The target was an antibiotic biosynthesis monooxygenase from Leptolyngbyales, with the sequence: MTDFNDCLNHRIAQVAIGEFHAGTFAEAKRLYDEAVSTYGEGFKEAYLLQEQGTDKGISVILWDSEDSMKANVNDAYKSILKKLLPLFVSPPSLRTYEVVSEVRASEAEESQAEASKV

The starting binder was a nanobody (VHH) of 123 residues: EVQLVESGGGLVKPGGSLRLSCAASGFPLGRFSMAWFRQAPGKEREFVSAISWGGGTYYADSVKGRFTISRDNAKNSLYLQMNSLRAEDTAVYYCAALFFQQPVYTPENMNVWGQGTLVTVSS

The site on the target comprised the helical residues L81, K82, L85 and P86, the loop from F88 to P92, and the strand residues S93, L94 and R95. Much of this stretch is nonpolar and rich in leucine and proline. Residues are numbered sequentially along each chain, with no antibody numbering scheme applied.

All structures and binding outcomes were computed, and none rests on an experimental measurement. In each round, a script made one edit to the reference, meaning the most favorably predicted design up to that point. The starting nanobody, which could not be placed reliably on the target, was the first reference.

## Round 1: F32L

The edit F32L, in CDR1, reduced predicted binding. It exchanged an aromatic ring for a smaller aliphatic side chain, but neither version had a dependable pose, so no particular contact could be held responsible. F32 was retained.

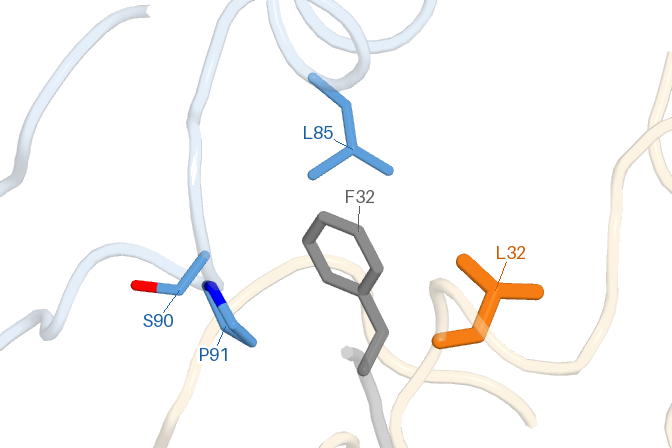
The F32L edit with target L85, S90 and P91; in all close-ups the old side chain is gray, the new one orange and target residues blue. The close-ups each come from a single predicted structure, whose polar contacts are dashed; only those that persist from model to model count as bonds in the text.

## Round 2: V112Y

Predicted binding was reduced by V112Y, at the end of CDR3. Tyrosine is much bulkier than valine, although the placement of both designs was too uncertain to show whether crowding was the cause. The edit was discarded.

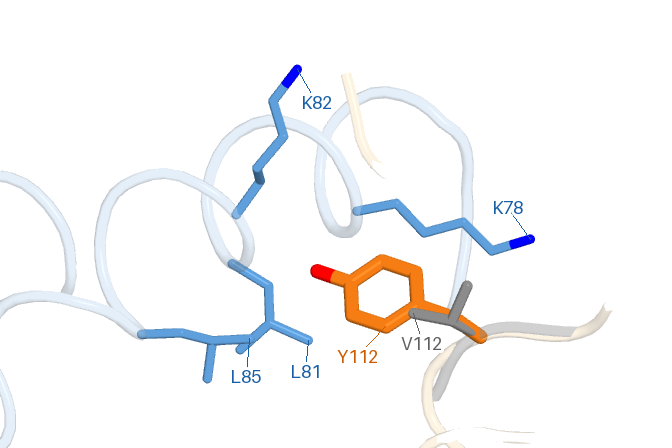
V112Y with target K78, L81, K82 and L85, the old binder superimposed on the new pose.

## Round 3: W53R

In CDR2, W53R reduced predicted binding and was not kept. A broad aromatic surface gave way to a flexible, positively charged side chain. With no trustworthy interface for either design, the result had no clear structural explanation.

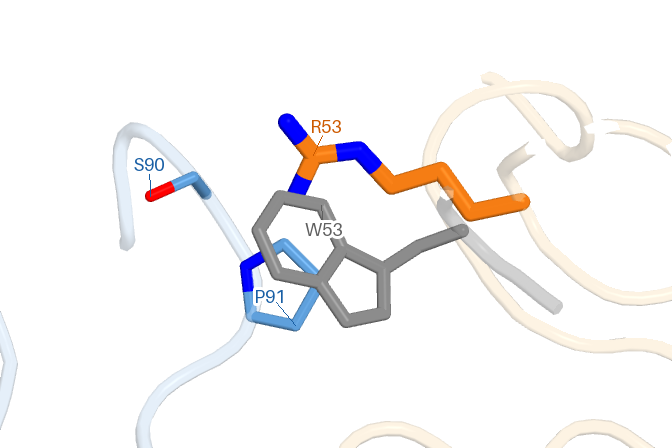
W53R shown with target S90 and P91.

## Round 4: F32R

With F32R in CDR1, predicted binding was reduced, and the reference stayed as it was. The pose remained unresolved. Since leucine and arginine had both fared worse than phenylalanine, a preference for an aromatic ring at this position was a tentative inference.

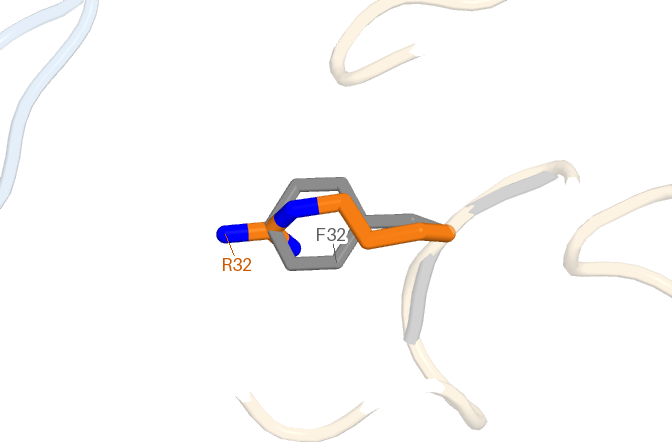
F32R with the old binder superimposed on the new pose and no target residue near enough to draw.

## Round 5: Q101Y

The CDR3 edit Q101Y led to reduced predicted binding. It replaced a slender amide, able to donate and accept hydrogen bonds, with a rigid phenolic ring. Contacts could not be assigned reliably to either residue, and glutamine was retained.

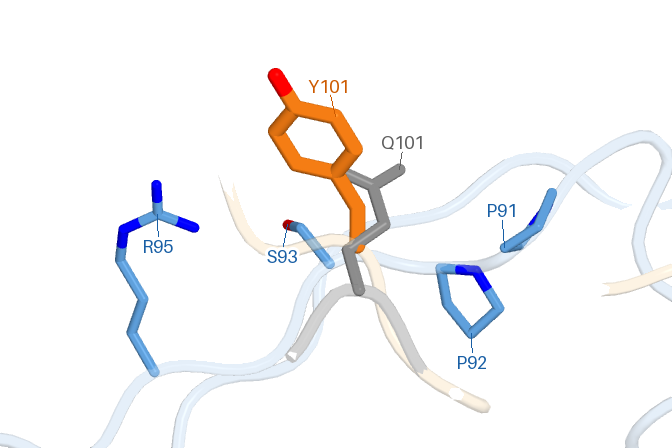
Q101Y shown with target P91, P92, S93 and R95.

## Round 6: Q102F

At the next CDR3 position, Q102F left predicted binding essentially unchanged. Trading a polar amide for a nonpolar ring did not settle the nanobody into a definite orientation, and the starting design remained the reference.

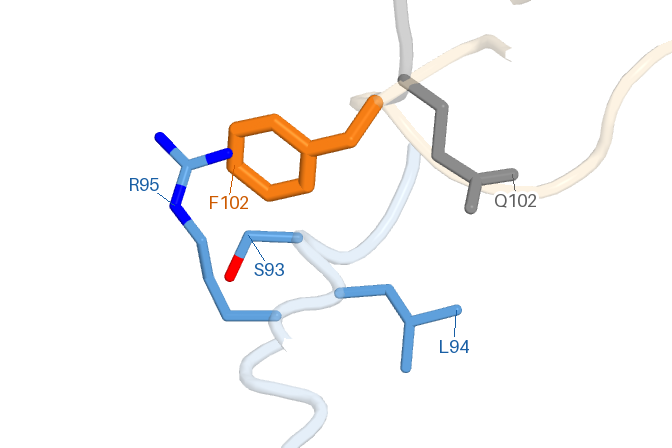
Q102F shown with target S93, L94 and R95.

## Round 7: G54I

The edit G54I, in CDR2, greatly improved predicted binding and was carried forward. For the first time the complex was modelled with confidence, yet I54 itself made no consistent contact with the target, so direct contacts did not explain the gain. Glycine allows a backbone unusual freedom, whereas the branched side chain of isoleucine restricts it. The edit may therefore have acted indirectly, by shaping CDR2 or positioning its neighbor W53.

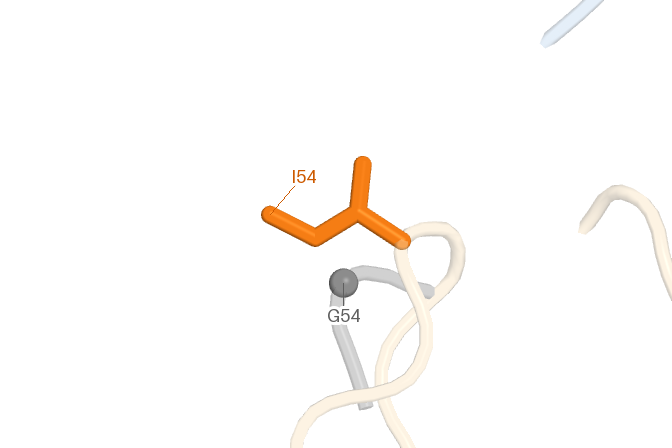
G54I, with no target residue close enough to be shown.

## Round 8: F99L

Predicted binding was improved by F99L in CDR3, and this design became the reference. F99 had rested against target L81, L84, L85, F88 and P92, a hydrophobic patch spanning helix and loop. Leucine kept all of these partners except L84, while binder V2 and F27 both gained contact with target P86. The smaller side chain plausibly preserved the nonpolar fit while letting nearby parts of the nanobody sit closer to the helix.

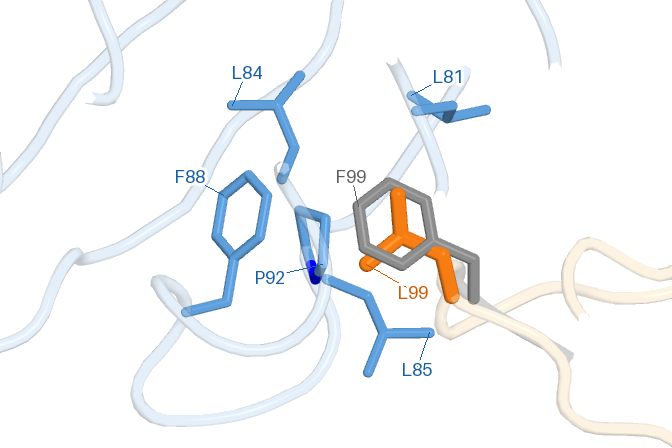
F99L shown with target L81, L84, L85, F88 and P92.

## Round 9: G26Y

After G26Y in CDR1, predicted binding was about the same. Glycine had only grazed target P86, and tyrosine did no more despite its size. The position appeared to lie at the rim of the interface, where an added ring found little to cover. The edit was not adopted.

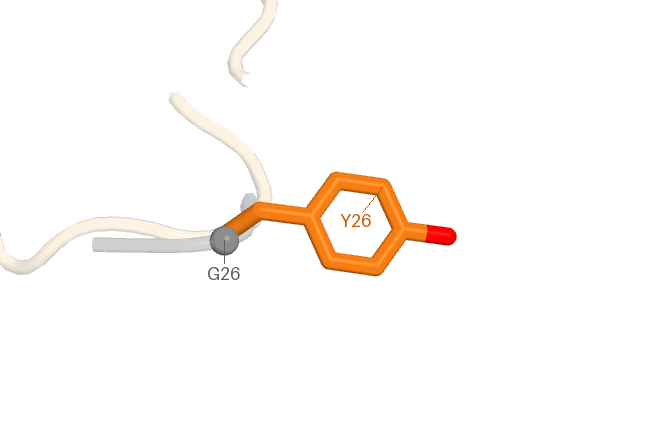
G26Y, with no target residue within drawing distance.

## Round 10: F100L

The CDR3 edit F100L greatly reduced predicted binding. In the reference, F100 lay against target L81, P92 and L94, reaching across helix, loop and strand. With leucine, the nanobody could no longer be placed reliably. The reach and flat face of the ring were probably needed here, even though the same substitution had helped one position earlier. F100 was retained.

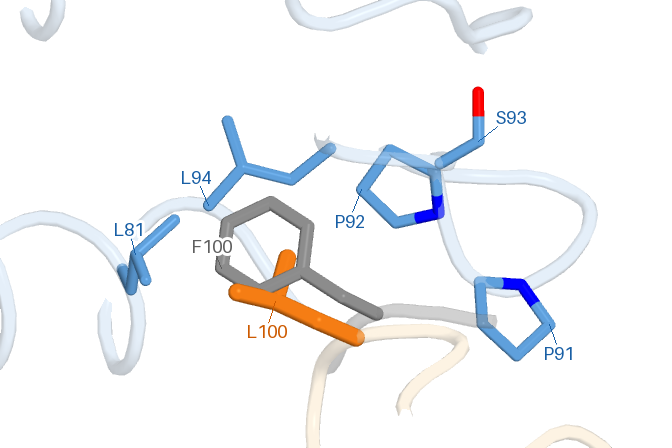
F100L shown with target L81, P91, P92, S93 and L94.

## Round 11: L99V

Predicted binding was effectively unchanged by L99V in CDR3. Like leucine, valine met target L81, L85, F88 and P92, and binder N111 gained a contact with target L81. The patch thus seemed to accept either aliphatic side chain. With no clear advantage for valine, the reference kept L99.

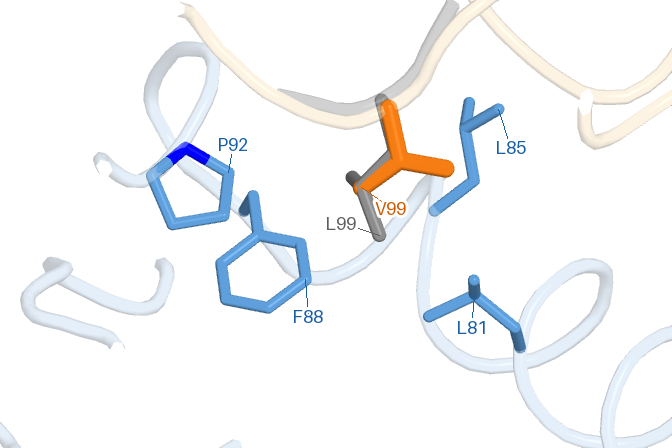
L99V shown with target L81, L85, F88 and P92.

## Round 12: F32W

In CDR1, F32W greatly improved predicted binding, and it joined G54I and F99L in the reference. Phenylalanine had contacted target L85 and P91; tryptophan held both and extended to F88 and S90. Elsewhere, binder F27 lost its contact with target P86, and binder F100 lost its contact with target L81. The wider coverage of the target loop by the indole ring apparently outweighed these losses. This reading agreed with the poorer results for leucine and arginine here, although those came from a design with an uncertain pose.

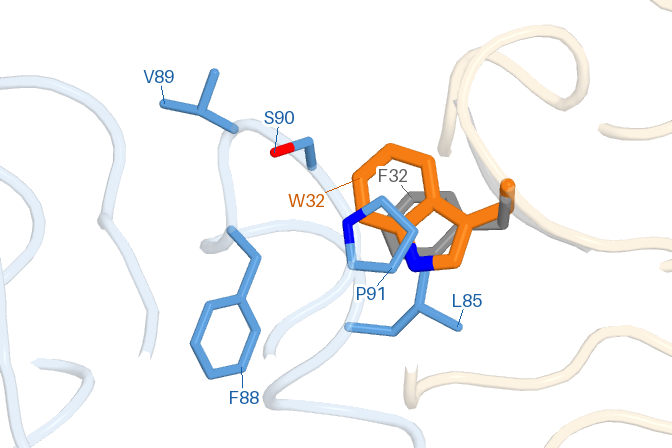
F32W shown with target L85, F88, V89, S90 and P91.

## Round 13: F27I

The edit F27I, in CDR1, reduced predicted binding and was discarded. Isoleucine preserved the contact with target L85 and added one with P86, but the binder's framework residue V2 lost contact with target K82. The aromatic ring may have helped to support the nanobody's N-terminus against the helix. Touching an additional target residue was not in itself enough to make a better design.

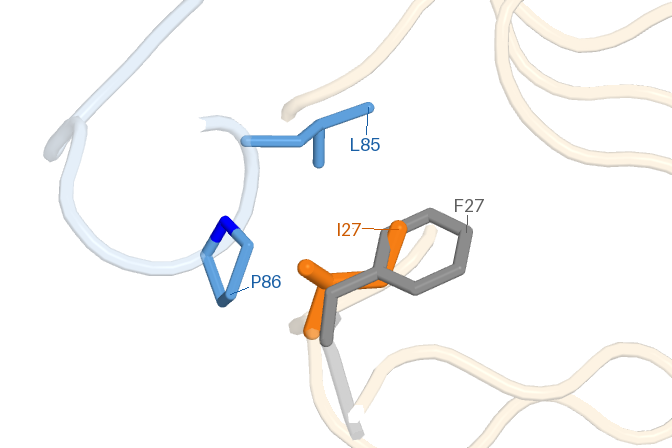
F27I shown with target L85 and P86.

## Round 14: Q101Y

When Q101Y was made in CDR3 of the current reference, predicted binding was sharply reduced. Glutamine had formed a hydrogen bond to the backbone of target P91 and fitted against P91, P92 and S93. Tyrosine kept the main-chain hydrogen bond with target P92 and the contacts with P91 and S93, but lost the bond to P91 and the packing against P92. The amide probably offered a donor geometry that the phenol could not reproduce. As in round 5, glutamine stayed.

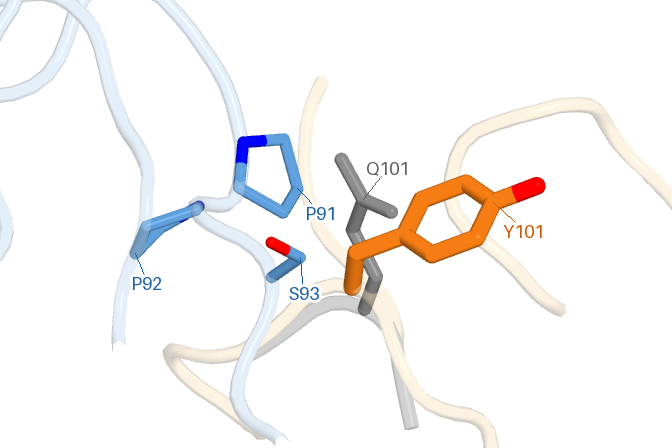
Q101Y shown with target P91, P92 and S93.

## Round 15: L99S

A large reduction in predicted binding followed the CDR3 edit L99S. Leucine had covered target L81, L85, F88 and P92, whereas the serine variant had no dependable pose. A small hydroxyl-bearing side chain is a poor match for such a hydrophobic patch. Taken with the phenylalanine and valine variants, this suggested that binder position 99 was best filled by a nonpolar residue of moderate size. L99 was retained.

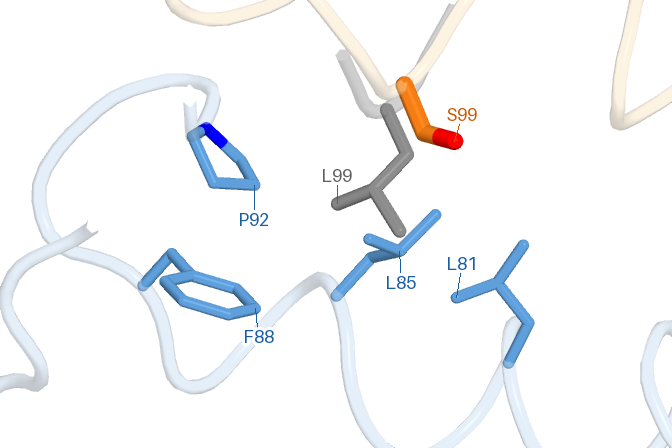
L99S shown with target L81, L85, F88 and P92.

## Round 16: R31K

The CDR1 edit R31K left predicted binding roughly unchanged. Arginine had donated a hydrogen bond to the backbone of target V89, while lysine only brushed V89 and P91. That bond seemed to contribute little, although the role of the positive charge, shared by both residues, remained untested. The reference kept R31.

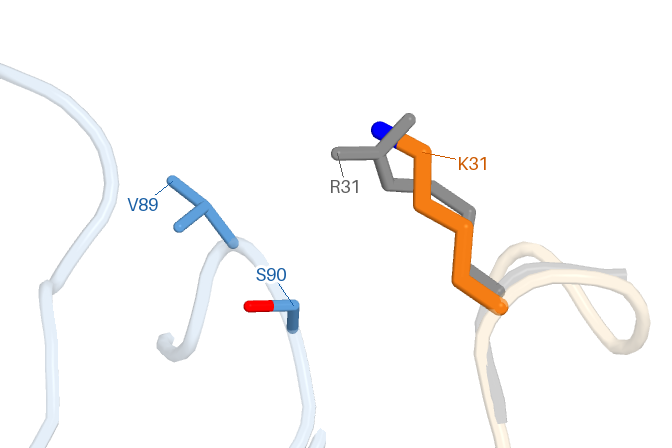
R31K shown with target V89 and S90.

## Round 17: Q102T

With Q102T in CDR3, predicted binding was largely unchanged, and the edit was not adopted. Glutamine had lain against target L94 and hydrogen-bonded to its backbone; the shorter threonine scarcely reached it. These interactions appeared dispensable, in keeping with the neutral, though less informative, result for phenylalanine in round 6.

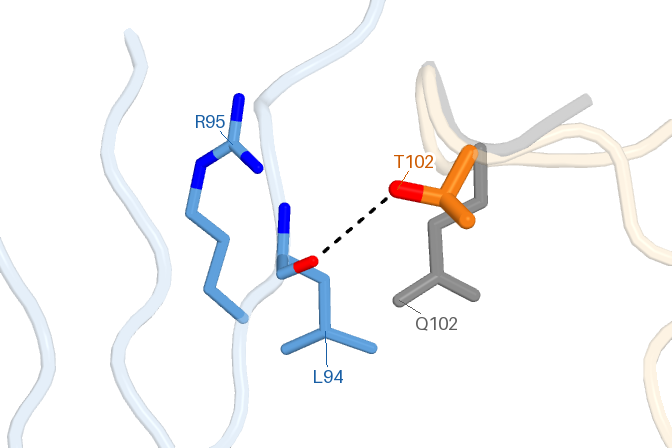
Q102T shown with target L94 and R95.

## The final design and the preferences of the site

The best design overall was the reference established in round 12. It carried G54I, F99L and F32W, had a confidently modelled interface, and showed greatly improved predicted binding relative to the start.

Its sequence was: EVQLVESGGGLVKPGGSLRLSCAASGFPLGRWSMAWFRQAPGKEREFVSAISWIGGTYYADSVKGRFTISRDNAKNSLYLQMNSLRAEDTAVYYCAALLFQQPVYTPENMNVWGQGTLVTVSS

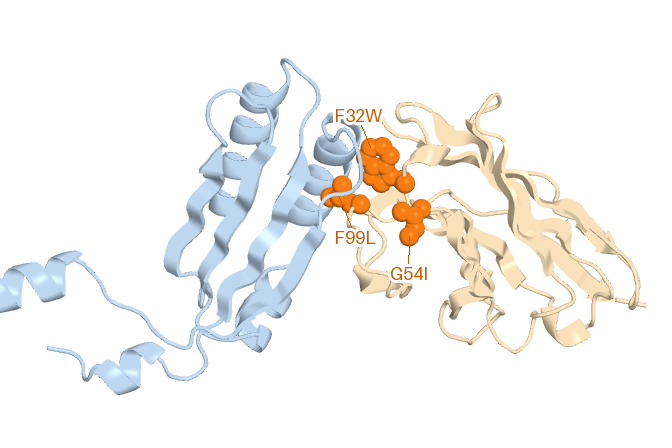
The whole final complex, with the target in pale blue, the binder in pale orange and the side chains that differ from the start as orange spheres.

The predictions favored a binder that covered the target's nonpolar helix and loop with side chains sized to each position. In CDR1, this meant tryptophan at 32, spread over target L85, F88, S90 and P91, and phenylalanine at 27 beside target L85. In CDR3, it meant leucine or valine at 99 against target L81, L85, F88 and P92, followed by phenylalanine at 100 against target P92 and L94. The polar residue with the strongest support was glutamine at 101, hydrogen-bonded to the backbone of the target loop. In CDR2, isoleucine was strongly favored over glycine at 54, presumably through an indirect effect.

The predictions argued most strongly against serine at binder position 99, leucine at 100 and tyrosine at 101, and also against isoleucine at 27. Leucine or arginine at 32, arginine at 53 and tyrosine at 112 were disfavored too, though tested only before a reliable pose emerged; in the final model, binder W53 met target P91 and binder V112 met target K82. The edits tried at binder positions 26, 31 and 102 made little difference to predicted binding, even where they removed a hydrogen bond.